Nanobody substitutions against an Escherichia coli DUF4754 protein

An aspartate stood out on the helical face of the target, a DUF4754 family protein from Escherichia coli, because the starting nanobody met it with both a lysine and a framework tyrosine. All structures and binding changes described here were computed, not measured.

Target sequence: MNNHYKQLVNLLLERHSFSLAKTNGENKTAADNSLILGLSGLQRAAFCADDSEALTEINELISQMDIDGYIQPYNLAVV

Starting nanobody: EVQLVESGGGLVQAGESLRLSCAASGSTFEIYVMGWYRQPPGKQREGVAAINIDGSTRYAESVKGRFAISKANAKNTVYLQMNSLRPEDTAVYYCKVNPDFGFYWGQGTQVTVSS

Structure prediction before any mutation:
Amino acid sequence: MNNHYKQLVNLLLERHSFSLAKTNGENKTAADNSLILGLSGLQRAAFCADDSEALTEINELISQMDIDGYIQPYNLAVV
Amino acid sequence: EVQLVESGGGLVQAGESLRLSCAASGSTFEIYVMGWYRQPPGKQREGVAAINIDGSTRYAESVKGRFAISKANAKNTVYLQMNSLRPEDTAVYYCKVNPDFGFYWGQGTQVTVSS
């Protein structure tokens, strides 16, 4: 998956973390649903672009969130 | 838009097996992730198993080696084979699907495992 997708995933994870912190975790269900919706949007973009590598990797991120409740942010190069 | 039909729940004794089914239907959609969640009595809903578009699977640690998820892509149907059932597996089991946008839940099917 190219770095553009990875940057967008990290942005969604950052927004999810900020949303939980803002409410001290009281909005966990809503925040988790919003994260999944964001990932679903990236999944659709990958599908429409015929990017099967990105589609498969975003699929895996959704299953990680569904089963483990956590996604490890990508470690992108420091600029 | 997406309709989910769950079946296969019931009452069984410890050590027995059940197979859950969930068929997804709607006017147009593509399903990318299908999975099963469960909600034990008095507890929060938890993920059990998921299957991705490429057929790769992920399982909760508590069910590894006992449960097997599979799918029939032509039917948009996901299955959960539950072997060696324990009383701790007693829960309402929910099907969840992630089509091309959003996600949808089934109504749930009760699984009760008596000792």

Numbering runs sequentially along each chain and follows no antibody scheme. The aspartate, D66, formed a salt bridge with binder K96 and a hydrogen bond with binder Y37. CDR2 covered the target's acidic stretch from N59 to D68, CDR1 lay against F47 and L55, and CDR3 reached toward I36 and R44. Each round began from the best design so far, the baseline.

Round 1 tried R58K in CDR2, where the arginine formed salt bridges with target E60 and D68 and lay along Q64 and I67. Predicted affinity was lower, and the variant could not be placed reliably. Since lysine kept the charge, arginine's longer reach and flat guanidinium group probably mattered too.

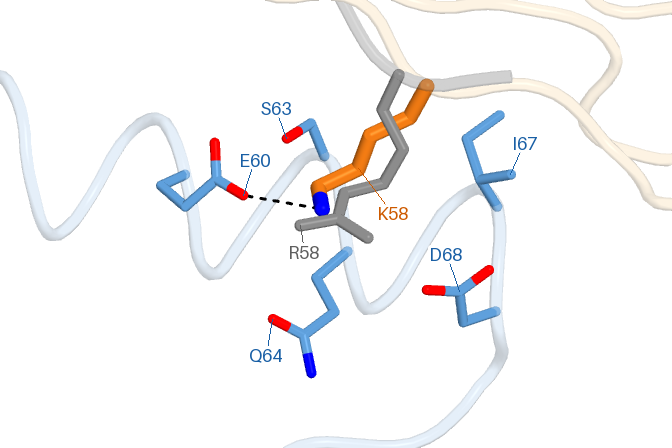
R58K near target E60, I67 and D68, with the old side chain gray, the new one orange and target residues blue. Only one of the repeated predictions is pictured each time, with dashes for its possible hydrogen bonds; the text follows the consensus of the predictions, so the two can differ.

Round 2 combined Y32H+V33N+A50R+R58E. Besides the arginine's partners, this involved target Q43, F47 and L55 at Y32, N59 and I62 at V33, and I67 at A50. The calculation disfavored the set and gave no dependable pose. A glutamate facing the target's acids may have been repelled, though its effect was not isolated.

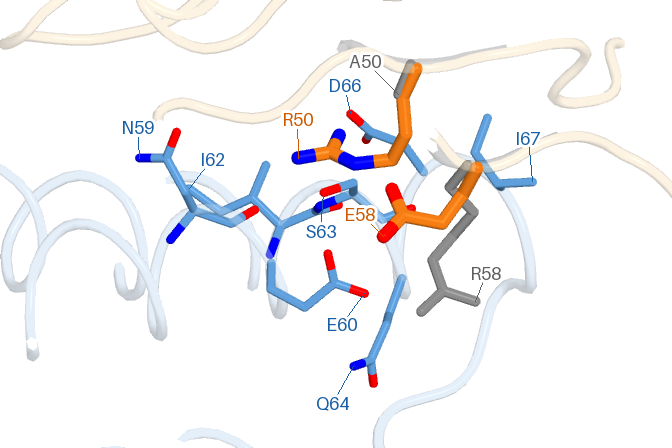
R58E and A50R laid onto the earlier pose, near target E60, D66 and I67.

Round 3 introduced N52W+S56Y+D100E+F103T. N52 touched target N59 and hydrogen-bonded to E60 and S63, S56 grazed E60, D100 paired with R44, and F103 rested on N33, I36 and L37. Predicted affinity fell sharply, leaving the binding geometry uncertain. Crowding in CDR2 and lost aromatic packing in CDR3 were both plausible causes.

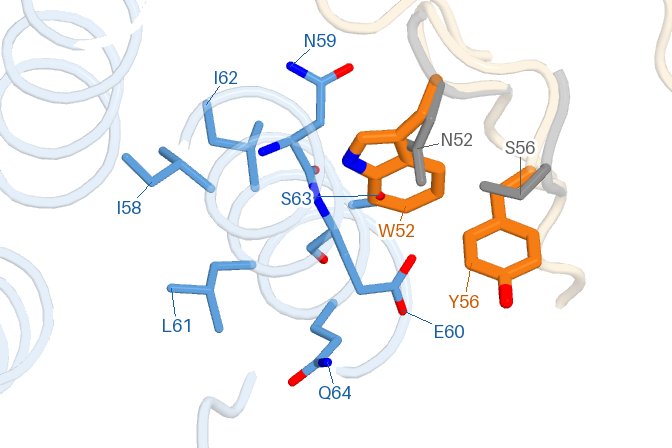
N52W and S56Y superimposed on the earlier pose, beside target N59, E60 and S63.

In round 4, Y32S+A50V+N52R+K96H changed the residues facing target F47, I67, S63 and D66, respectively. The set was predicted to impair binding severely, and no trustworthy complex emerged. Histidine, shorter than lysine and mostly neutral, would be a poor partner for D66, but any of the substitutions could have contributed.

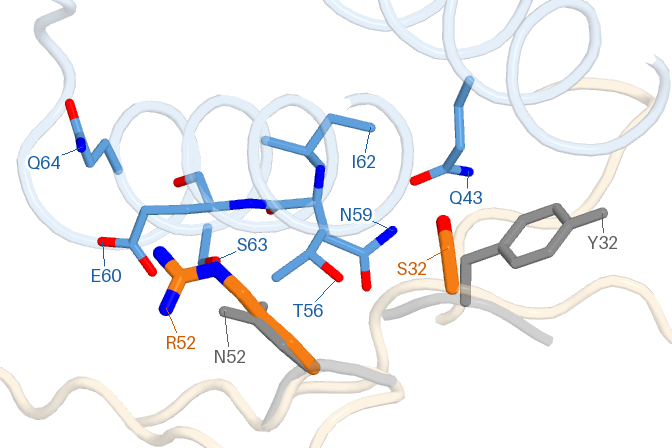
N52R and Y32S on the earlier pose, with target Q43, N59, E60 and S63.

Round 5 tested V33Y+R58Y, replacing the valine against target N59 and I62 and the arginine between E60 and D68. The pair was strongly disfavored by the calculation. With no reliable structure, the reason remained a guess: tyrosine could not supply the salt bridges and may have been too large for the valine's place.

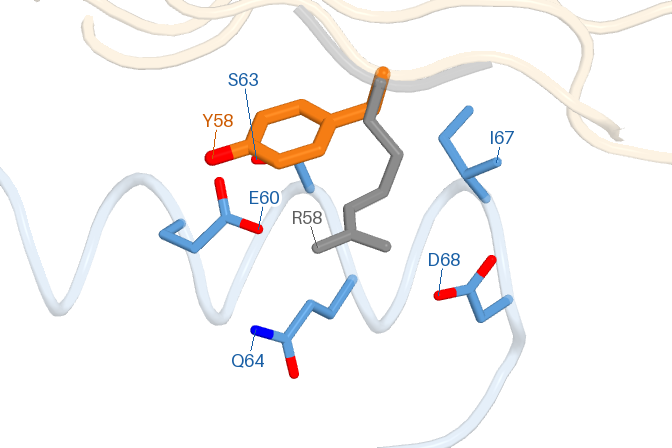
R58Y overlaid on the earlier pose, among target E60, Q64, I67 and D68.

Round 6 brought F29S+V33I+S56T+G102D. F29 had no persistent target contact, V33 sat against target N59 and I62, S56 brushed E60, and G102 skimmed L37 and S40. The set was predicted to improve binding and became the baseline. I33 kept the valine's partners, S29 stayed clear of the target, T56 still brushed E60, and D102 just reached R44. Elsewhere, binder N98 gained a hydrogen bond to Q43, and D100 a backbone hydrogen bond with R44. Against that, R58 lost its bridge to E60, F103 left N33, and binder D54 came near the like-charged E60. Fuller packing by isoleucine or a resettled CDR3 might explain the gain, but no single substitution could be credited.

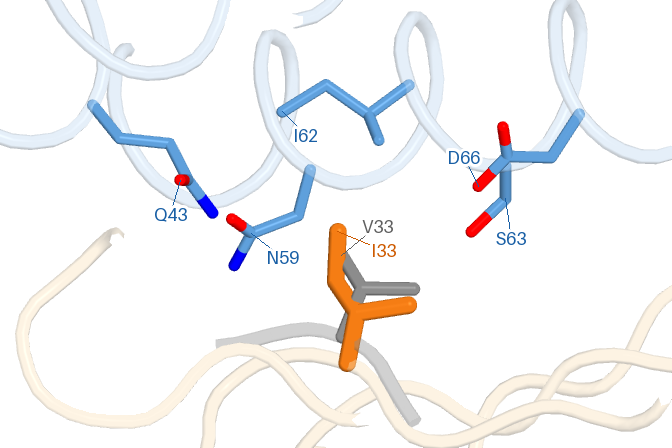
V33I beside target N59, I62 and S63.

Round 7 applied A50F+Y59R+N98H+D100S to this baseline. Binder A50 contacted target I67, which binder Y59 only grazed, while N98 bonded to Q43 and D100 to R44. Predicted affinity was lower. F50 covered D66 and I67, R59 remained peripheral, and H98 touched I62 and hydrogen-bonded to D66. Although R58 regained its bridge to E60, S100 made no lasting contact and binder F101 came off Q43 and F47. The losses in CDR3 seemed to outweigh the additions.

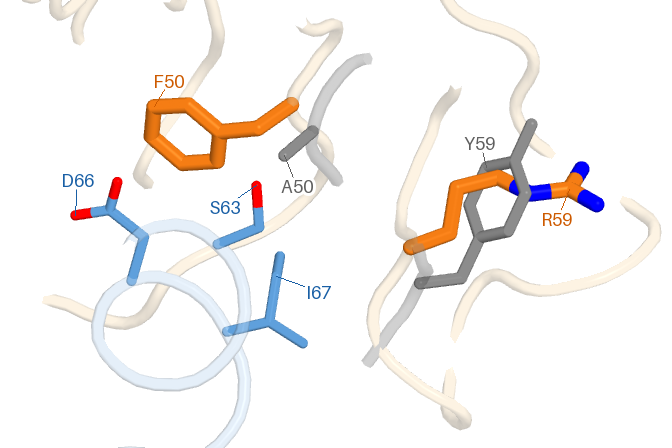
A50F and Y59R near target S63, D66 and I67.

Round 8 made the single substitution I33T, at the residue lying against target N59 and I62. It was disfavored by the calculation. The pose shifted, with T33 barely reaching N59 and S63. Binder N98 and P99 found new packing, but A50 left I67 and N52 lost its bond to S63. A smaller, more polar side chain apparently seated the nanobody less well.

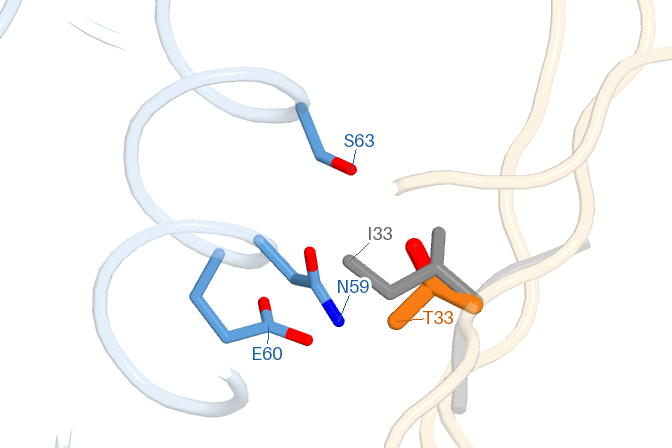
I33T with the old binder laid onto the new pose, near target N59, E60 and S63.

Round 9 paired I33R+F101T, changing that same isoleucine and the phenylalanine lying across target Q43, R44 and F47. Predicted affinity was far lower, with no well-defined binding mode. Arginine may have fitted badly against target I62, and threonine offered little of the ring's surface.

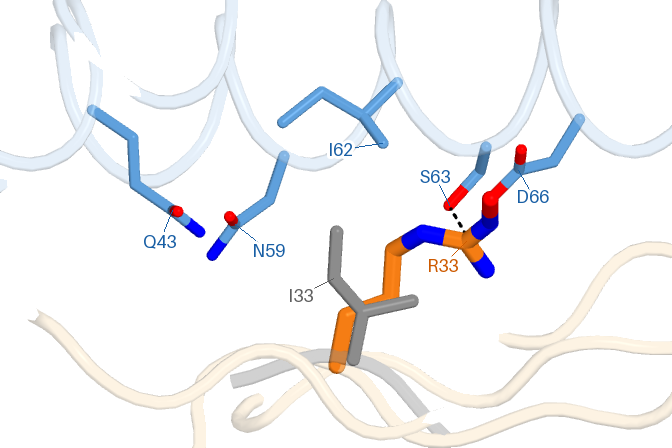
I33R with target Q43, N59, I62 and D66.

In round 10, K96V+D100W replaced the CDR3 residues that formed salt bridges with target D66 and R44. The calculation disfavored this heavily and could not position the nanobody with confidence. Lost charge pairing was a likely cause, although tryptophan's bulk could also have interfered.

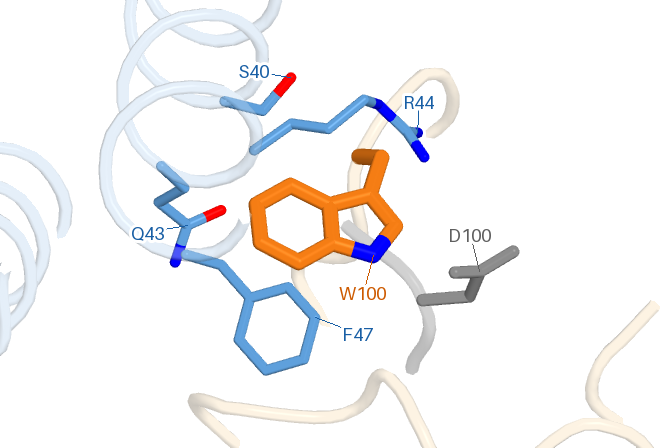
D100W set onto the earlier pose, near target Q43, R44 and F47.

Round 11 tried Y32L+A50I+R58H+F101M. In the baseline, Y32 touched target L55, A50 touched I67, R58 lay along Q64 and I67 while pairing with D68, and F101 covered Q43, R44 and F47. A large impairment of binding was predicted. The pose was too uncertain to interpret, though giving up the aromatic rings and the arginine together probably weakened both ends of the interface.

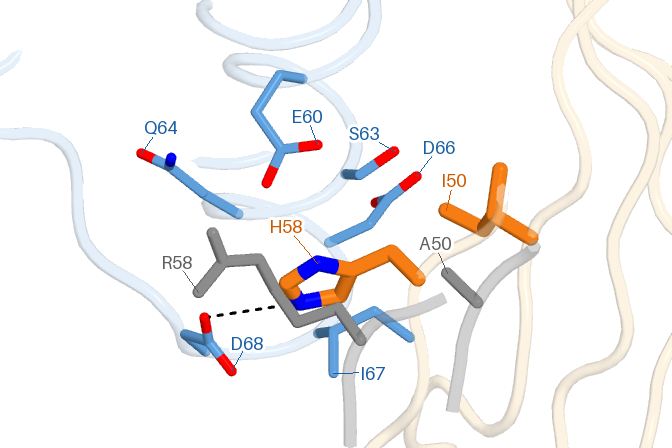
R58H and A50I beside target Q64, I67 and D68.

Round 12 combined I33T+N98Q+F101V+F103I. I33 contacted target N59 and I62, N98 bonded to Q43, F101 lay by F47, and F103 rested on I36, S40 and I62. Predicted affinity dropped steeply, and no clear pose was found. I33T had already been disfavored alone, and shrinking the CDR3 aromatics plausibly added to the cost.

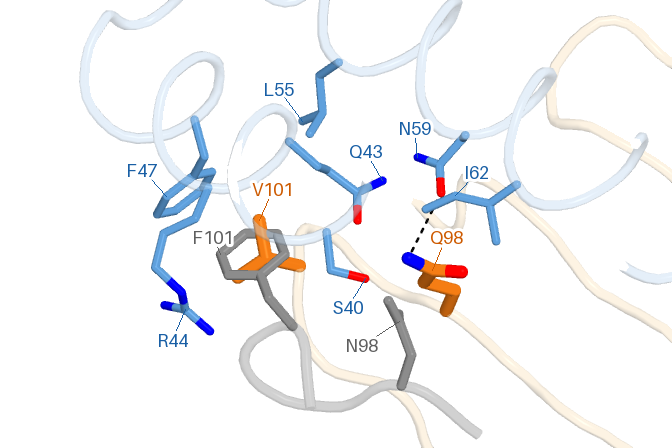
F101V and N98Q near target Q43, R44 and F47.

Round 13 tested A50M+N52T+R58Q+N98Q, whose original residues engaged target I67, S63, D68 and Q43, respectively. This set was strongly disfavored by the calculation, and its contacts could not be assigned. Glutamine at binder position 58 lacked the charge for D68, and the other polar replacements may have misplaced their hydrogen-bonding groups.

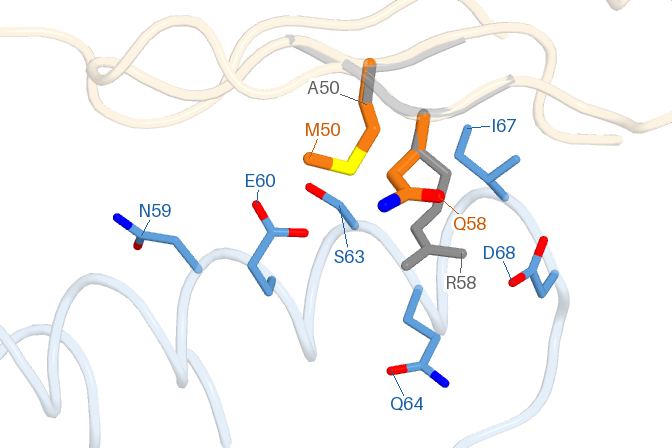
R58Q and A50M laid onto the earlier pose, with target Q64, I67 and D68.

Round 14 introduced D54K+T56R+R58N+D100Y. D54 and T56 both lay near target E60, while R58 paired with D68 and D100 with R44. The substitutions were predicted to impair binding greatly and yielded no reliable complex. Positive charge near E60 might have been expected to help, but any benefit was apparently outweighed, perhaps by removal of the existing salt bridges.

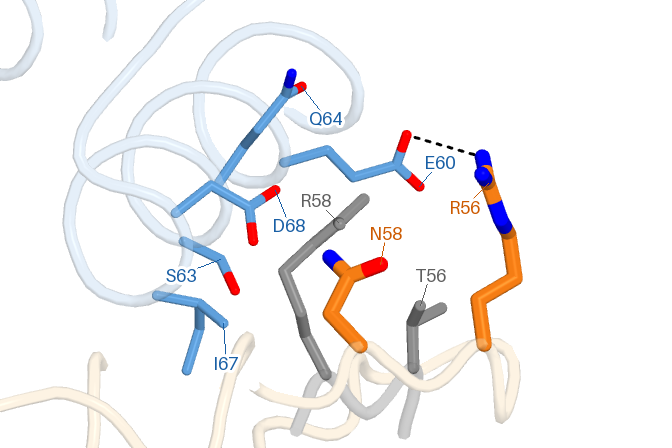
R58N and T56R near target E60, Q64 and D68.

Round 15 made F101V alone, replacing the ring that spanned target Q43, R44 and F47. Predicted affinity was much lower, and the nanobody no longer had a convincing placement. This patch seemed to need a broad aromatic side chain, in keeping with the results for sets containing threonine, methionine or valine there.

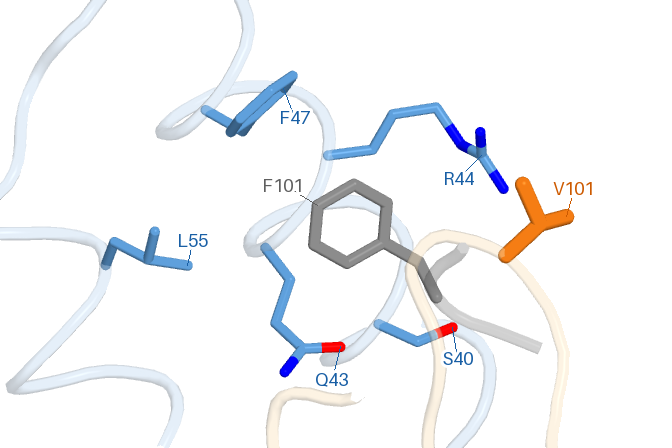
F101V superimposed on the earlier pose, beside target Q43, R44 and F47.

Round 16 tried E30N+Y32F in CDR1, where E30 had no lasting target contact and Y32 touched target L55. The pair was favored by the calculation and carried forward. N30 now lay against F47 and F32 contacted Q43, F47 and L55, although the backbone hydrogen bond between binder D100 and R44 was lost. Shedding a charge and a hydroxyl may have let the loop settle on this largely nonpolar patch, but the two effects were not separated.

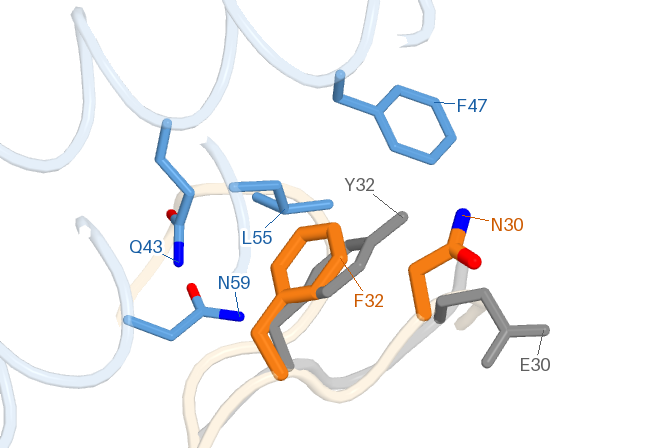
Y32F and E30N with target Q43, F47 and L55.

In round 17, N52D changed the asparagine that touched target N59 and, in this baseline, hydrogen-bonded to E60 and S63. Predicted affinity was far lower. D52 held no steady contact with the target, while binder R58 picked up packing on S63. The shape was nearly unchanged, so the likely cause was the exchange of a hydrogen-bond donor for a negative charge beside E60.

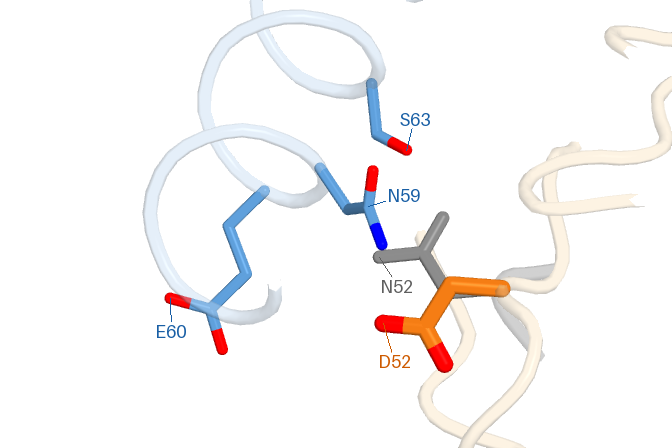
N52D near target N59, E60 and S63.

Round 18 made P99A, at a CDR3 proline with no persistent target contact. It was predicted to improve binding and joined the baseline. The alanine also stayed off the target, but binder F103 gained packing against L37. Releasing proline's backbone constraint may have let the loop adjust, though the contacts did not fully explain the result.

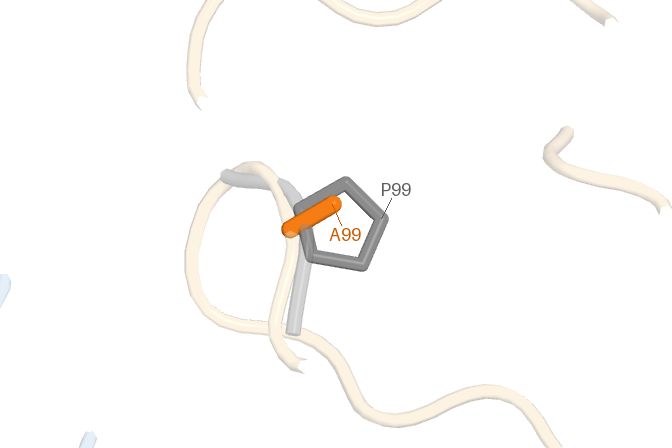
P99A, with no target residue close enough to be drawn.

Round 19 combined F32I+A50I+K96R+F103N. F32 contacted target Q43, F47 and L55, A50 touched I67, K96 paired with D66, and F103 covered I36, L37 and S40. The calculation strongly disfavored the set. R96 kept the salt bridge, I50 spread over S63, D66 and I67, and N103 and N98 hydrogen-bonded to S40. However, I32 touched only N59, N30 left F47, and I33 left N59. The new contacts probably could not replace the aromatic packing at binder positions 32 and 103.

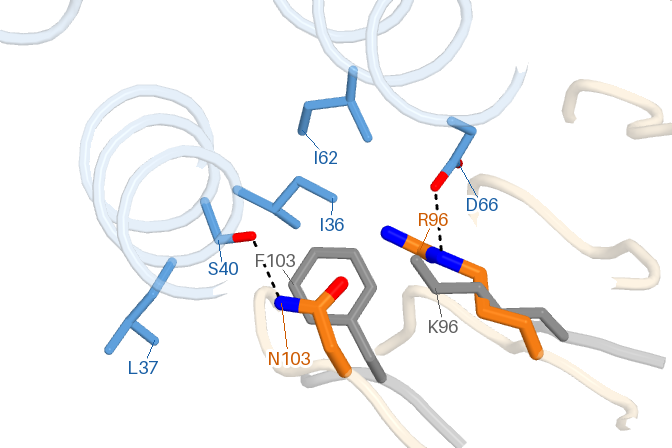
F103N and K96R near target I36, L37, S40 and D66.

The best design was the round 18 baseline, carrying F29S+E30N+Y32F+V33I+S56T+P99A+G102D. Its predicted affinity was far higher than that of the starting nanobody, and its interface was modelled with confidence.

Final nanobody: EVQLVESGGGLVQAGESLRLSCAASGSTSNIFIMGWYRQPPGKQREGVAAINIDGTTRYAESVKGRFAISKANAKNTVYLQMNSLRPEDTAVYYCKVNADFDFYWGQGTQVTVSS

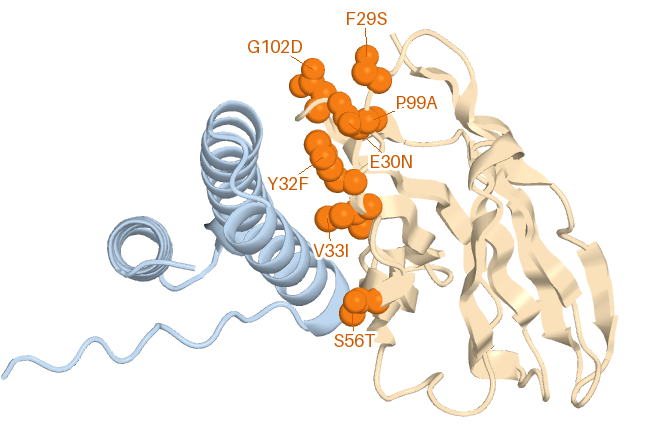
The whole final complex, with the target pale blue, the binder pale orange and side chains that differ from the start as orange spheres.

Against this target, the predictions favored aromatic rings on the nonpolar patches: binder F32 and F101 around target F47, and F103 on I36 and L37. They also favored a medium-sized aliphatic residue at position 33 against I62, and alanine over proline at 99. Along the acidic stretch, the preferred binder kept a neutral amide at 52 for S63, arginine at 58 for D68, and K96 with Y37 for D66. N98 bonded to Q43 and the small A50 sat against I67. Single substitutions supported the choices at 33, 52, 58, 99 and 101, whereas the others rested on combined changes and modelled contacts, and Y37 was never varied. The predictions argued against trimming the interface aromatics, putting a polar residue at 33 or an acid at 52, and replacing R58, even with lysine.